User: What surface does this nanobody cover on its target, a Bacillales protein containing a cyanophage baseplate Pam3 plug gp18 domain?

Target sequence: MGRVIEIKKNMIPYRFEIVLCSELFSFLVDYNAVSDSFSVDLYKDQELIVSGEQLVYGSPLFADFSDTRLPSVDLIPCDEANNETVVTWSNLSESVFLFVVEKDGAL

Starting nanobody: QVQLVESGGGLVQAGGSLRLSCAASGFTVSSHLMAWYRQAPGKEREWVAAIFGPKDDTKYADSVKGRFTISRDNAKNTVYLQMNSLKPEDTAVYYCYVFPGSFYWGQGTQVTVSA

Folding the sequences together gives this model.
């Protein structure tokens, strides 16, 4: 069973903490009403690692960053019913969620 | 029972091409977001590409954009990764993955790109 991260869109902009791969991270979530898009800033140990990462359907957050401080998970916006193709205000936390993929080091 | 079986890997020289296949059973590939991942020696598994939606929308990691193409054949319940202009840094075991609800990494298929 997959883990999801719930975004409380009615509290945006807001910050929350979460444990990923036994490490504590902090996310600052924001929304741009002009583009109807969400972004996150990622912190670890009070240090900003990534700024302004957009939630893009089907694309893992931070996929194009190479930083050893990043969590060893992929966070992928998608929906269980496979009916969506974009992330919007109306569908985030309704049908579209951030799914967590744990990246095992050895198989 | 969900199963994903990767094939099509091999040894190829830099600049060459390979086509990987992921045969799926226990679910319909067209009803899910399907992805390719890869794991190079000594590195974490990294996302490569995804295909989703009724129009087969695609997304790619920056490191493979323009060189790799993900596709699927719904009649064969199979996902493909066409890899062109291969580089030594593409050397890895390649895995397919299904969203949501995939709890399995398959055996993968080894791709080795020599200089």
């Amino acid at each position: 069973m997959g883990r999801v991260i719930e975004i409380k869109k009615n509290m945006i902009p807001y910050r929350f903490e979460i444990v990923l791969c036994s490490e504590l991270f902090s996310f600052l979530v924001d929304y741009n009403a002009v583009s109807d898009s969400f972004s996150v800033d990622l912190y670890k140990d009070q240090e900003l690692i990534v700024s302004g990462e957009q939630l893009v359907y089907g694309s893992p957050l931070f996929a194009d960053f190479s930083d050893t401080r990043l969590p060893s998970v992929d966070l992928i916006p998608c929906d269980e019913a496979n009916n969506e193709t974009v992330v919007t205000w109306s569908n985030l936390s309704e049908s579209v969620f951030l799914f967590v993929v744990e990246k095992d080091g050895a198989l | 029972q969900v199963q994903l079986v990767e094939s099509g890997g091999g040894l190829v020289q830099a600049g060459g091409s390979l086509r990987l296949s992921c045969a799926a059973s226990g679910f319909t590939v067209s009803s899910h977001l399907m992805a390719w991942y890869r794991q190079a020696p000594g590195k974490e598994r990294e996302w490569v590409a995804a295909i989703f939606g009724p129009k087969d929308d695609t997304k790619y990691a920056d490191s493979v954009k323009g060189r790799f193409t993900i596709s699927r054949d719904n009649a064969k319940n199979t996902v493909y990764l066409q890899m062109n202009s291969l580089k030594p840094e593409d050397t890895a075991v390649y895995y397919c993955y299904v969203f949501p609800g995939s709890f399995y990494w398959g055996q993968g298929t080894q791709v080795t790109v020599s200089a």

Reply: It covers strands bearing the target's Ile76, Cys78, Phe99 and Val101, and loops bearing Tyr57, Gly58, Asn82 and Thr85. The binder uses its three variable loops, CDR1 to CDR3, and part of its framework. Numbering is sequential along each chain, with no antibody scheme. All structures and effects on binding here are computed, not measured.

User: What does Leu33Ile do in the binder's CDR1?

Reply: This candidate scores level with the start, which remains the best design so far. Leucine lies against the target's Gly58, while isoleucine meets Cys78 instead, as does the binder's Pro100. Moving the branch point seems to trade one contact for another.

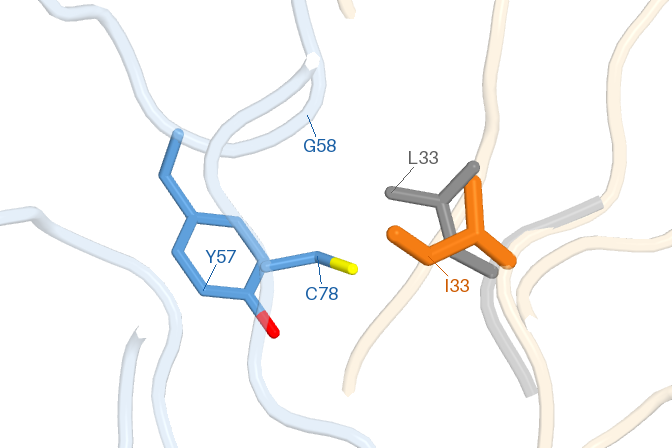
Leu33Ile near Tyr57, Gly58 and Cys78, with the old side chain gray, the new one orange and target residues blue. Only one of the repeated predictions is pictured each time, with dashes for its possible hydrogen bonds; the text counts only contacts that most of the models share.

User: How about Phe52Trp with Asp57Met, in CDR2?

Reply: The pair is predicted to weaken binding greatly, and no reliable arrangement emerges. Phe52 normally rests against the target's Tyr57, Gly58 and Thr85, while Asp57 only grazes Thr85. Tryptophan may be too bulky there, but either replacement could be responsible.

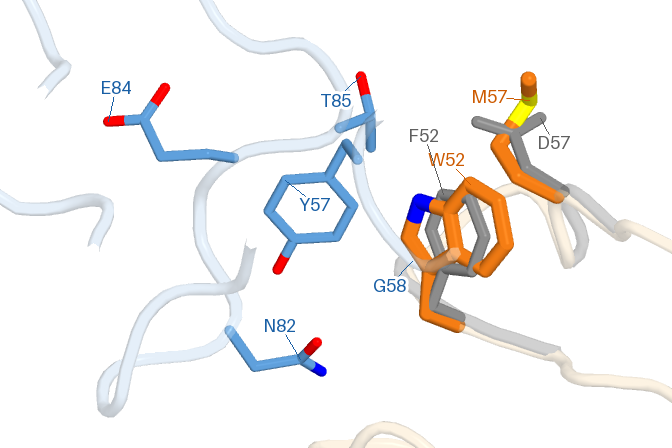
Phe52Trp and Asp57Met laid onto the earlier design's pose, near the target's Tyr57, Gly58 and Thr85.

User: And Leu33Phe, Tyr97Asn, Phe99Leu and Phe103Ser together?

Reply: That candidate scores far below the start and cannot be placed with confidence. It removes three CDR3 rings: Tyr97 on the target's Val101, Phe99 on Ile76, Cys78 and Val101, and Phe103 on Met1. Losing so much nonpolar surface may be the cost, though no single replacement can be blamed.

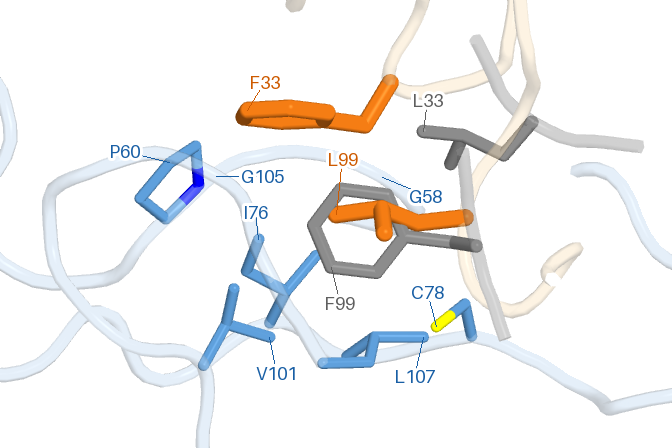
Phe99Leu and Leu33Phe near the target's Gly58, Ile76, Cys78 and Val101.

User: What about Asp57Ser alone?

Reply: Predicted binding is about unchanged, so the start stays. Both side chains just brush the target's Thr85, suggesting that the charge matters little. Elsewhere, the binder's Glu44 gains a salt bridge to the target's Lys103 and Trp47 reaches the target's Ser59, without evident benefit.

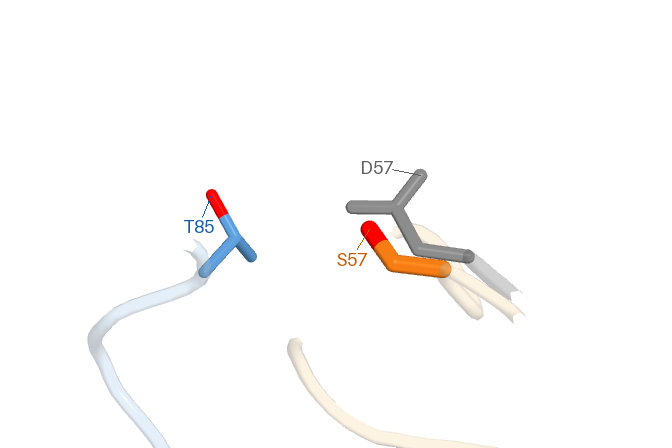
Asp57Ser beside the target's Thr85.

User: How do Phe52Met and Phe103Thr fare?

Reply: By the model, this candidate is less likely to bind than the start. Methionine keeps the target's Tyr57 and Gly58 but loses Thr85, threonine loses Met1, and the binder's Trp47 leaves Ala63. Both smaller side chains cover less of the target, so either may contribute.

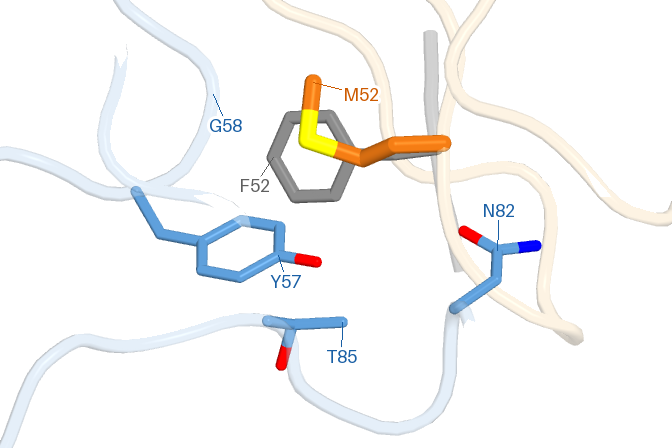
Phe52Met near the target's Tyr57, Gly58, Asn82 and Thr85.

User: What happens with Phe52Tyr and Tyr97Arg?

Reply: They score far below the start, with no trustworthy model of the complex. One adds a hydroxyl to the ring beside the target's Tyr57, and the other puts a charge where a ring covered Val101. Either could be costly to bury.

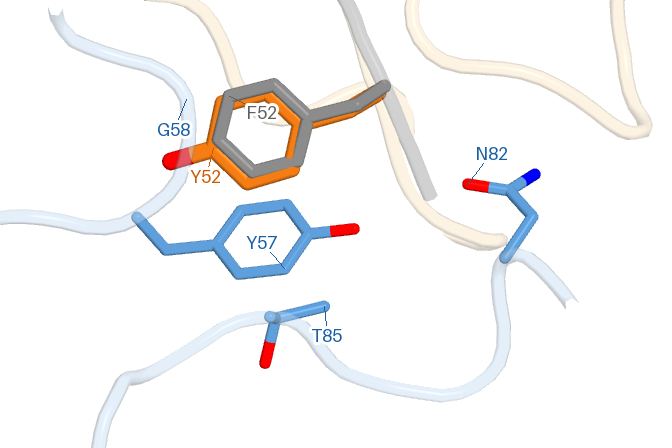
Phe52Tyr near the target's Tyr57, Gly58, Asn82 and Thr85.

User: And Ser31Asp and His32Lys in CDR1, with Gly101Ser and Ser102Glu in CDR3?

Reply: This candidate scores above the start and becomes the best design so far, carrying all four forward. Position 31 keeps its backbone hydrogen bond to the target's Asn82, which position 32 still only skims. Ser101 and Glu102 newly brush the target's Gly2, and Glu102 also Met1. The binder's Trp47 gains Ser59, while its Phe99 loses Cys78. These small shifts do not clearly explain the gain.

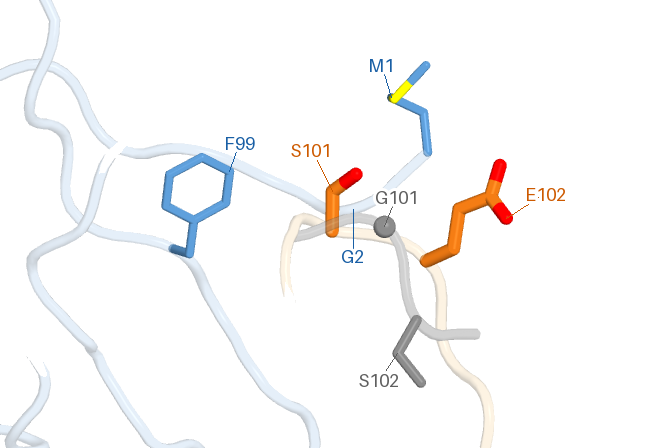
Ser102Glu and Gly101Ser near the target's Met1, Gly2 and Phe99.

User: What comes of Asp31Glu, Gly53Phe, Asp57Asn and Ser101Arg?

Reply: The model finds this candidate much less likely to bind than the best design so far, and its position is uncertain. Gly53 sits close to the target's Asn82 and Thr85, where a ring may not fit. Arginine also adds bulk near Gly2, so the cause remains open.

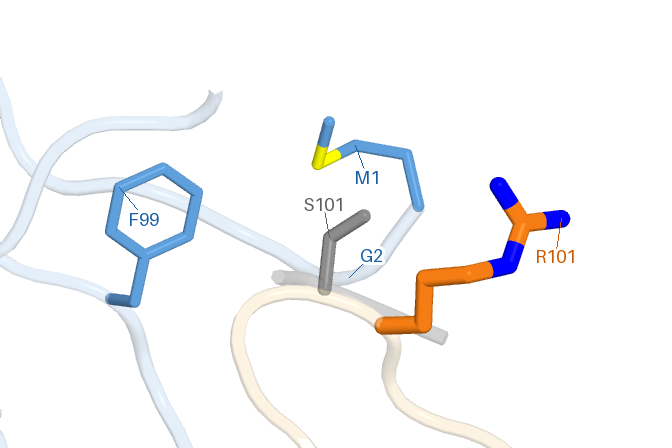
Ser101Arg near the target's Met1, Gly2 and Phe99.

User: How about Phe52His with Glu102Tyr?

Reply: Together they are predicted to weaken binding sharply. Histidine keeps the target's Tyr57 and hydrogen-bonds to the Asn82 backbone, but gives up Gly58 and Thr85. Tyrosine makes no lasting contact, and the binder's Asp31 loses its bond to Asn82. New hydrogen bonds, including ones from the binder's Leu33 and Lys59, apparently cannot compensate.

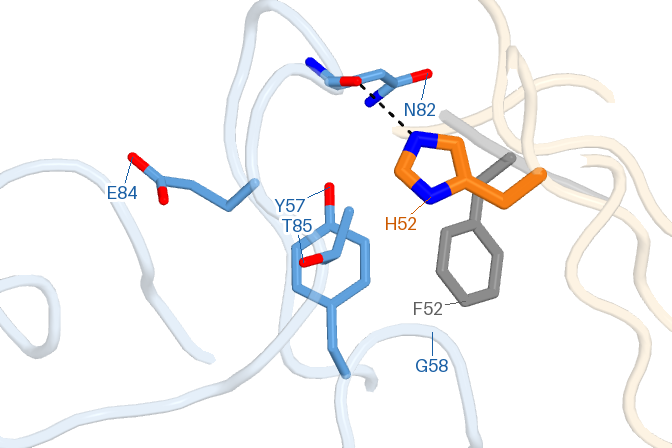
Phe52His near the target's Tyr57, Gly58, Asn82 and Thr85.

User: What does Lys32Leu do?

Reply: It scores about the same as the best design so far and is not kept. Leucine presses against the target's Asn82 more fully than lysine, but the backbone bond to Asn82 shifts from the binder's Asp31 to Leu33. Leu33 also takes over the target's Gly58 from Phe52. The changes seem to cancel.

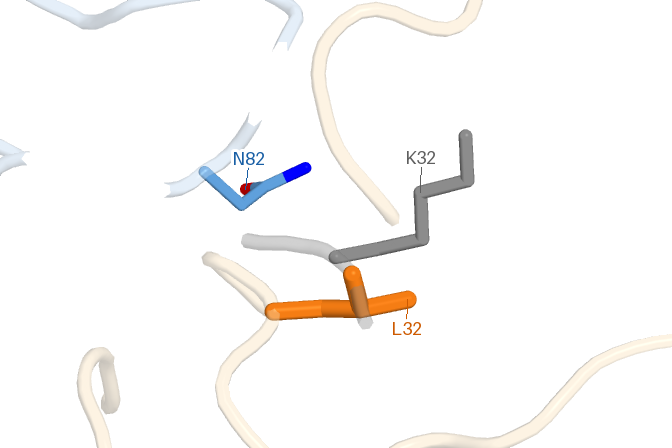
Lys32Leu beside the target's Asn82.

User: And Leu33Phe with Ala50Ser, in CDR1 and CDR2?

Reply: This pair is predicted to strengthen binding, and both enter the best design so far. Leu33 by now rests only on the target's Cys78, whereas phenylalanine spans Gly58, Ile76 and Cys78. Alanine hardly reaches Gly58, but serine hydrogen-bonds to its backbone. The binder's Gly53 takes over Asp31's bond to Asn82, and Lys59 bonds to the target's Tyr57 backbone. Broader nonpolar cover and a well-placed hydroxyl could both help, but their shares cannot be separated.

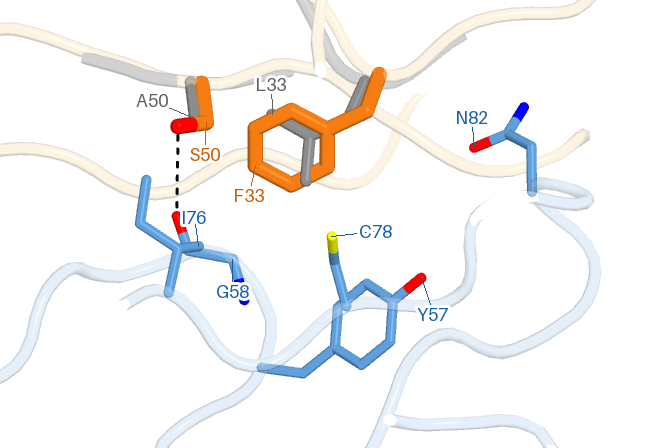
Leu33Phe and Ala50Ser near the target's Gly58, Ile76 and Cys78.

User: What about Phe99Leu by itself?

Reply: It scores above the best design so far and takes its place. The ring touches the target's Cys78, Phe99 and Val101; leucine keeps the first two and exchanges Val101 for Ile76. The binder's Trp105 also gains a hydrogen bond to the target's Glu102 backbone. Leucine may fit better now that Phe33 shares this patch. Both replacements appeared in an earlier, low-scoring candidate, which shows how a group can hide a useful member.

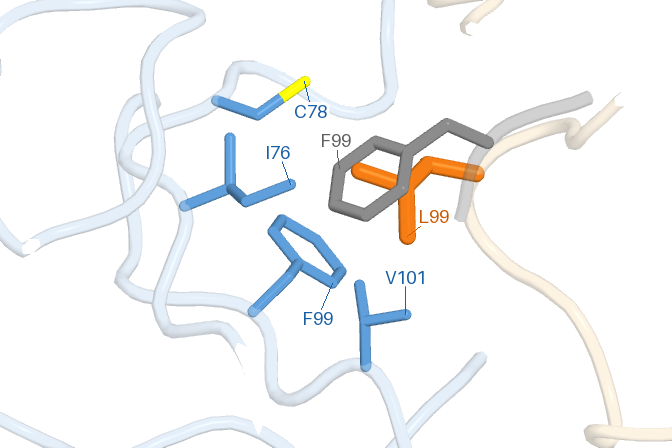
Phe99Leu among the target's Ile76, Cys78, Phe99 and Val101.

User: How do Ser50Thr and Leu99Lys compare?

Reply: They make the candidate less likely to bind, by the model. Threonine preserves the bond to the target's Gly58 and adds side-chain contact. Lysine forms a salt bridge with Glu80 but loses Ile76, and the binder's Ser30 and Gly53 lose their bonds to Asn82, though Phe33 gains one. The charge may suit this nonpolar patch poorly, or threonine's methyl may shift the loops.

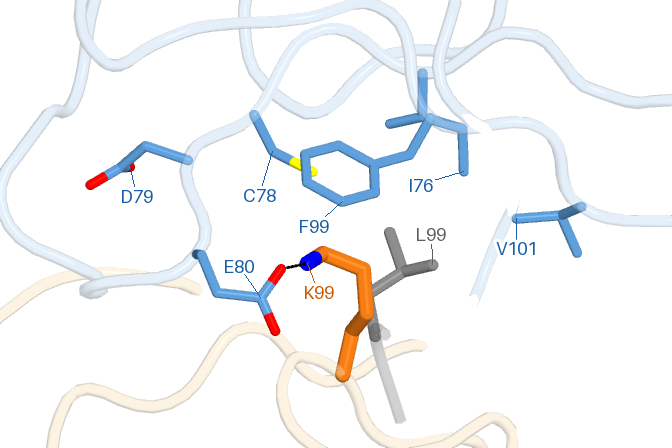
Leu99Lys near the target's Ile76, Cys78, Glu80 and Phe99.

User: What about Ser30His and Asp57Asn?

Reply: Predicted binding hardly changes, and neither is kept. Position 30 bonds to the target's Asn82 through its backbone, which histidine can do as well as serine. Asparagine lies against Thr85 as aspartate now does, although the binder's Lys59 loses its bond to Tyr57.

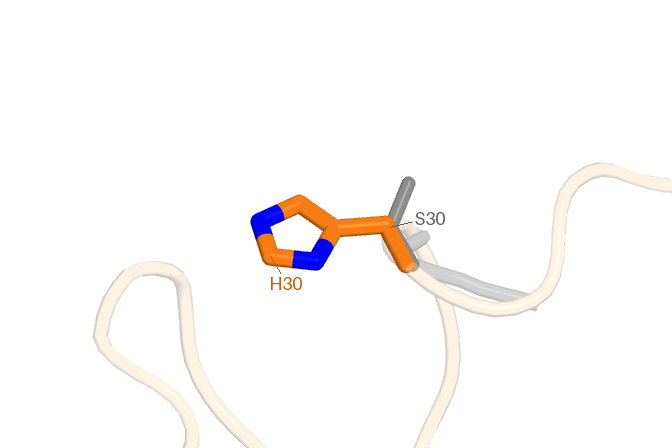
Ser30His, with no target residue close enough to be drawn.

User: And Ser50Ala, Phe52Asn, Pro100Leu and Glu102Asp?

Reply: This candidate scores far below the best design so far, and its placement is unreliable. It removes the hydroxyl bonded to the target's Gly58, the ring against Tyr57, and the rigid proline against Glu80 and Phe99. Any of these losses could matter.

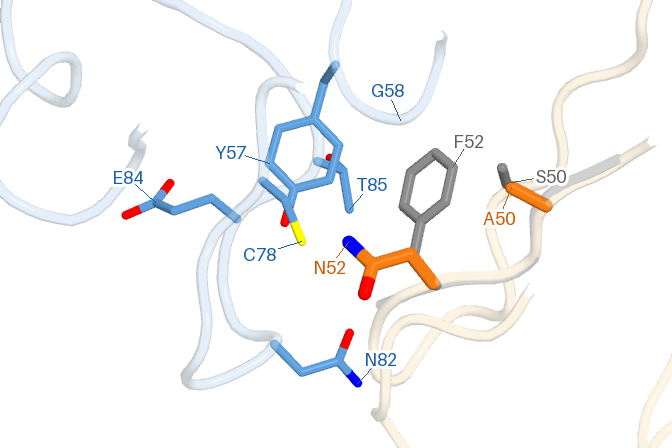
Phe52Asn and Ser50Ala laid onto the earlier design's pose, near the target's Tyr57, Gly58 and Thr85.

User: What follows from Phe33Leu, Phe52Thr, Asp57Ile and Leu99Phe?

Reply: A large weakening of binding is predicted. Leucine at 33 loses the target's Ile76, threonine keeps only Tyr57, and phenylalanine at 99 trades the target's Cys78 and Phe99 for Val101. Isoleucine stays on Thr85. Undoing two retained replacements while shrinking position 52 probably loosens the nonpolar core.

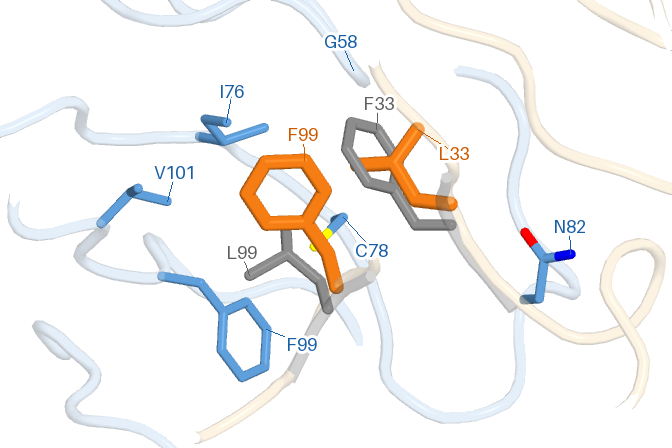
Phe33Leu and Leu99Phe near the target's Gly58, Ile76, Cys78, Phe99 and Val101.

User: How about Asp31Ala with Asp57Thr?

Reply: The pair scores below the best design so far. Position 31 loses a faint touch on the target's Ala81, position 57 eases away from Thr85, and the binder's Lys59 loses its bond to Tyr57. That bond also vanished without penalty earlier, so the contacts explain little.

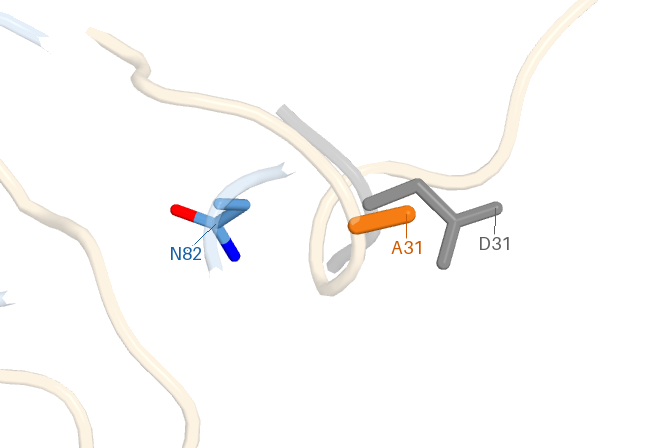
Asp31Ala beside the target's Asn82.

User: And Asp31Leu with Gly53Gln?

Reply: By the model, this candidate is far less likely to bind. Glutamine lies against the target's Asn82 but loses glycine's backbone bond to it. Leu31 gains such a bond, while the binder's Ser30 and Lys59 lose theirs to Asn82 and Tyr57. A side chain at 53 may crowd this loop, although losing Asp31 could also matter.

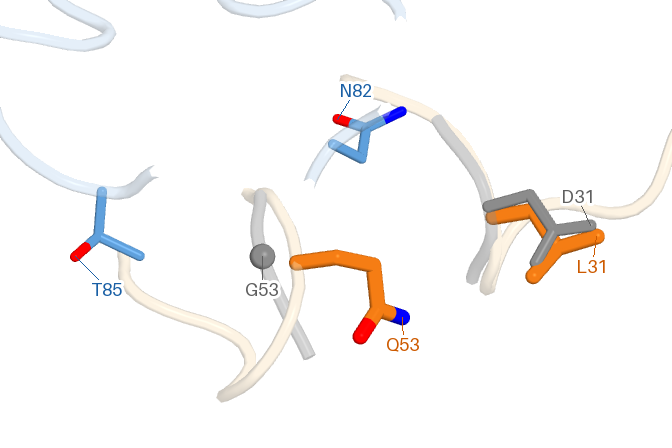
Gly53Gln and Asp31Leu near the target's Asn82 and Thr85.

User: Which design comes out best overall?

Reply: The one carrying Ser31Asp, His32Lys, Leu33Phe, Ala50Ser, Phe99Leu, Gly101Ser and Ser102Glu. It scores far above the start, and its predicted interface is confident.

Final sequence: QVQLVESGGGLVQAGGSLRLSCAASGFTVSDKFMAWYRQAPGKEREWVASIFGPKDDTKYADSVKGRFTISRDNAKNTVYLQMNSLKPEDTAVYYCYVLPSEFYWGQGTQVTVSA

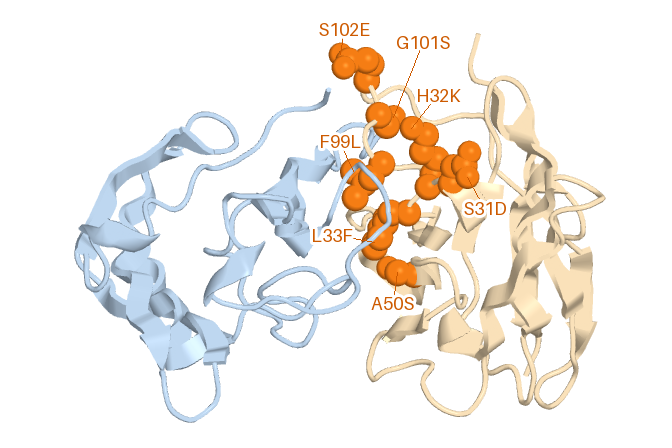
The whole final complex, with the target pale blue, the binder pale orange and side chains that differ from the start as orange spheres.

User: So what does this target want from a binder?

Reply: The predictions favor nonpolar cover of the target's Ile76, Cys78, Phe99 and Val101, supplied by the binder's Phe33, Tyr97, Leu99 and Pro100. Leucine at 99 has the most direct support, since it was changed alone. Beside the target's Tyr57 and Gly58, they favor a small hydrogen-bonding side chain at 50 and phenylalanine at 52. Every candidate replacing Phe52 scores lower, though each carries other changes too.

The target's Asn82 is held by the backbone of the binder's Ser30 and Gly53. The framework adds Tyr37 against the target's Asp74, Glu44 against Ser72 and Lys103, and Trp47 against Pro60. Binder positions 30, 32 and 57 tolerate some variation.

The predictions argue against bulk at 53, positive charge at 97 or 99, and stripping several CDR3 rings at once, with the caveat that these come from combined replacements. An added salt bridge or hydrogen bond is not favored in itself, particularly when nonpolar contact is lost with it.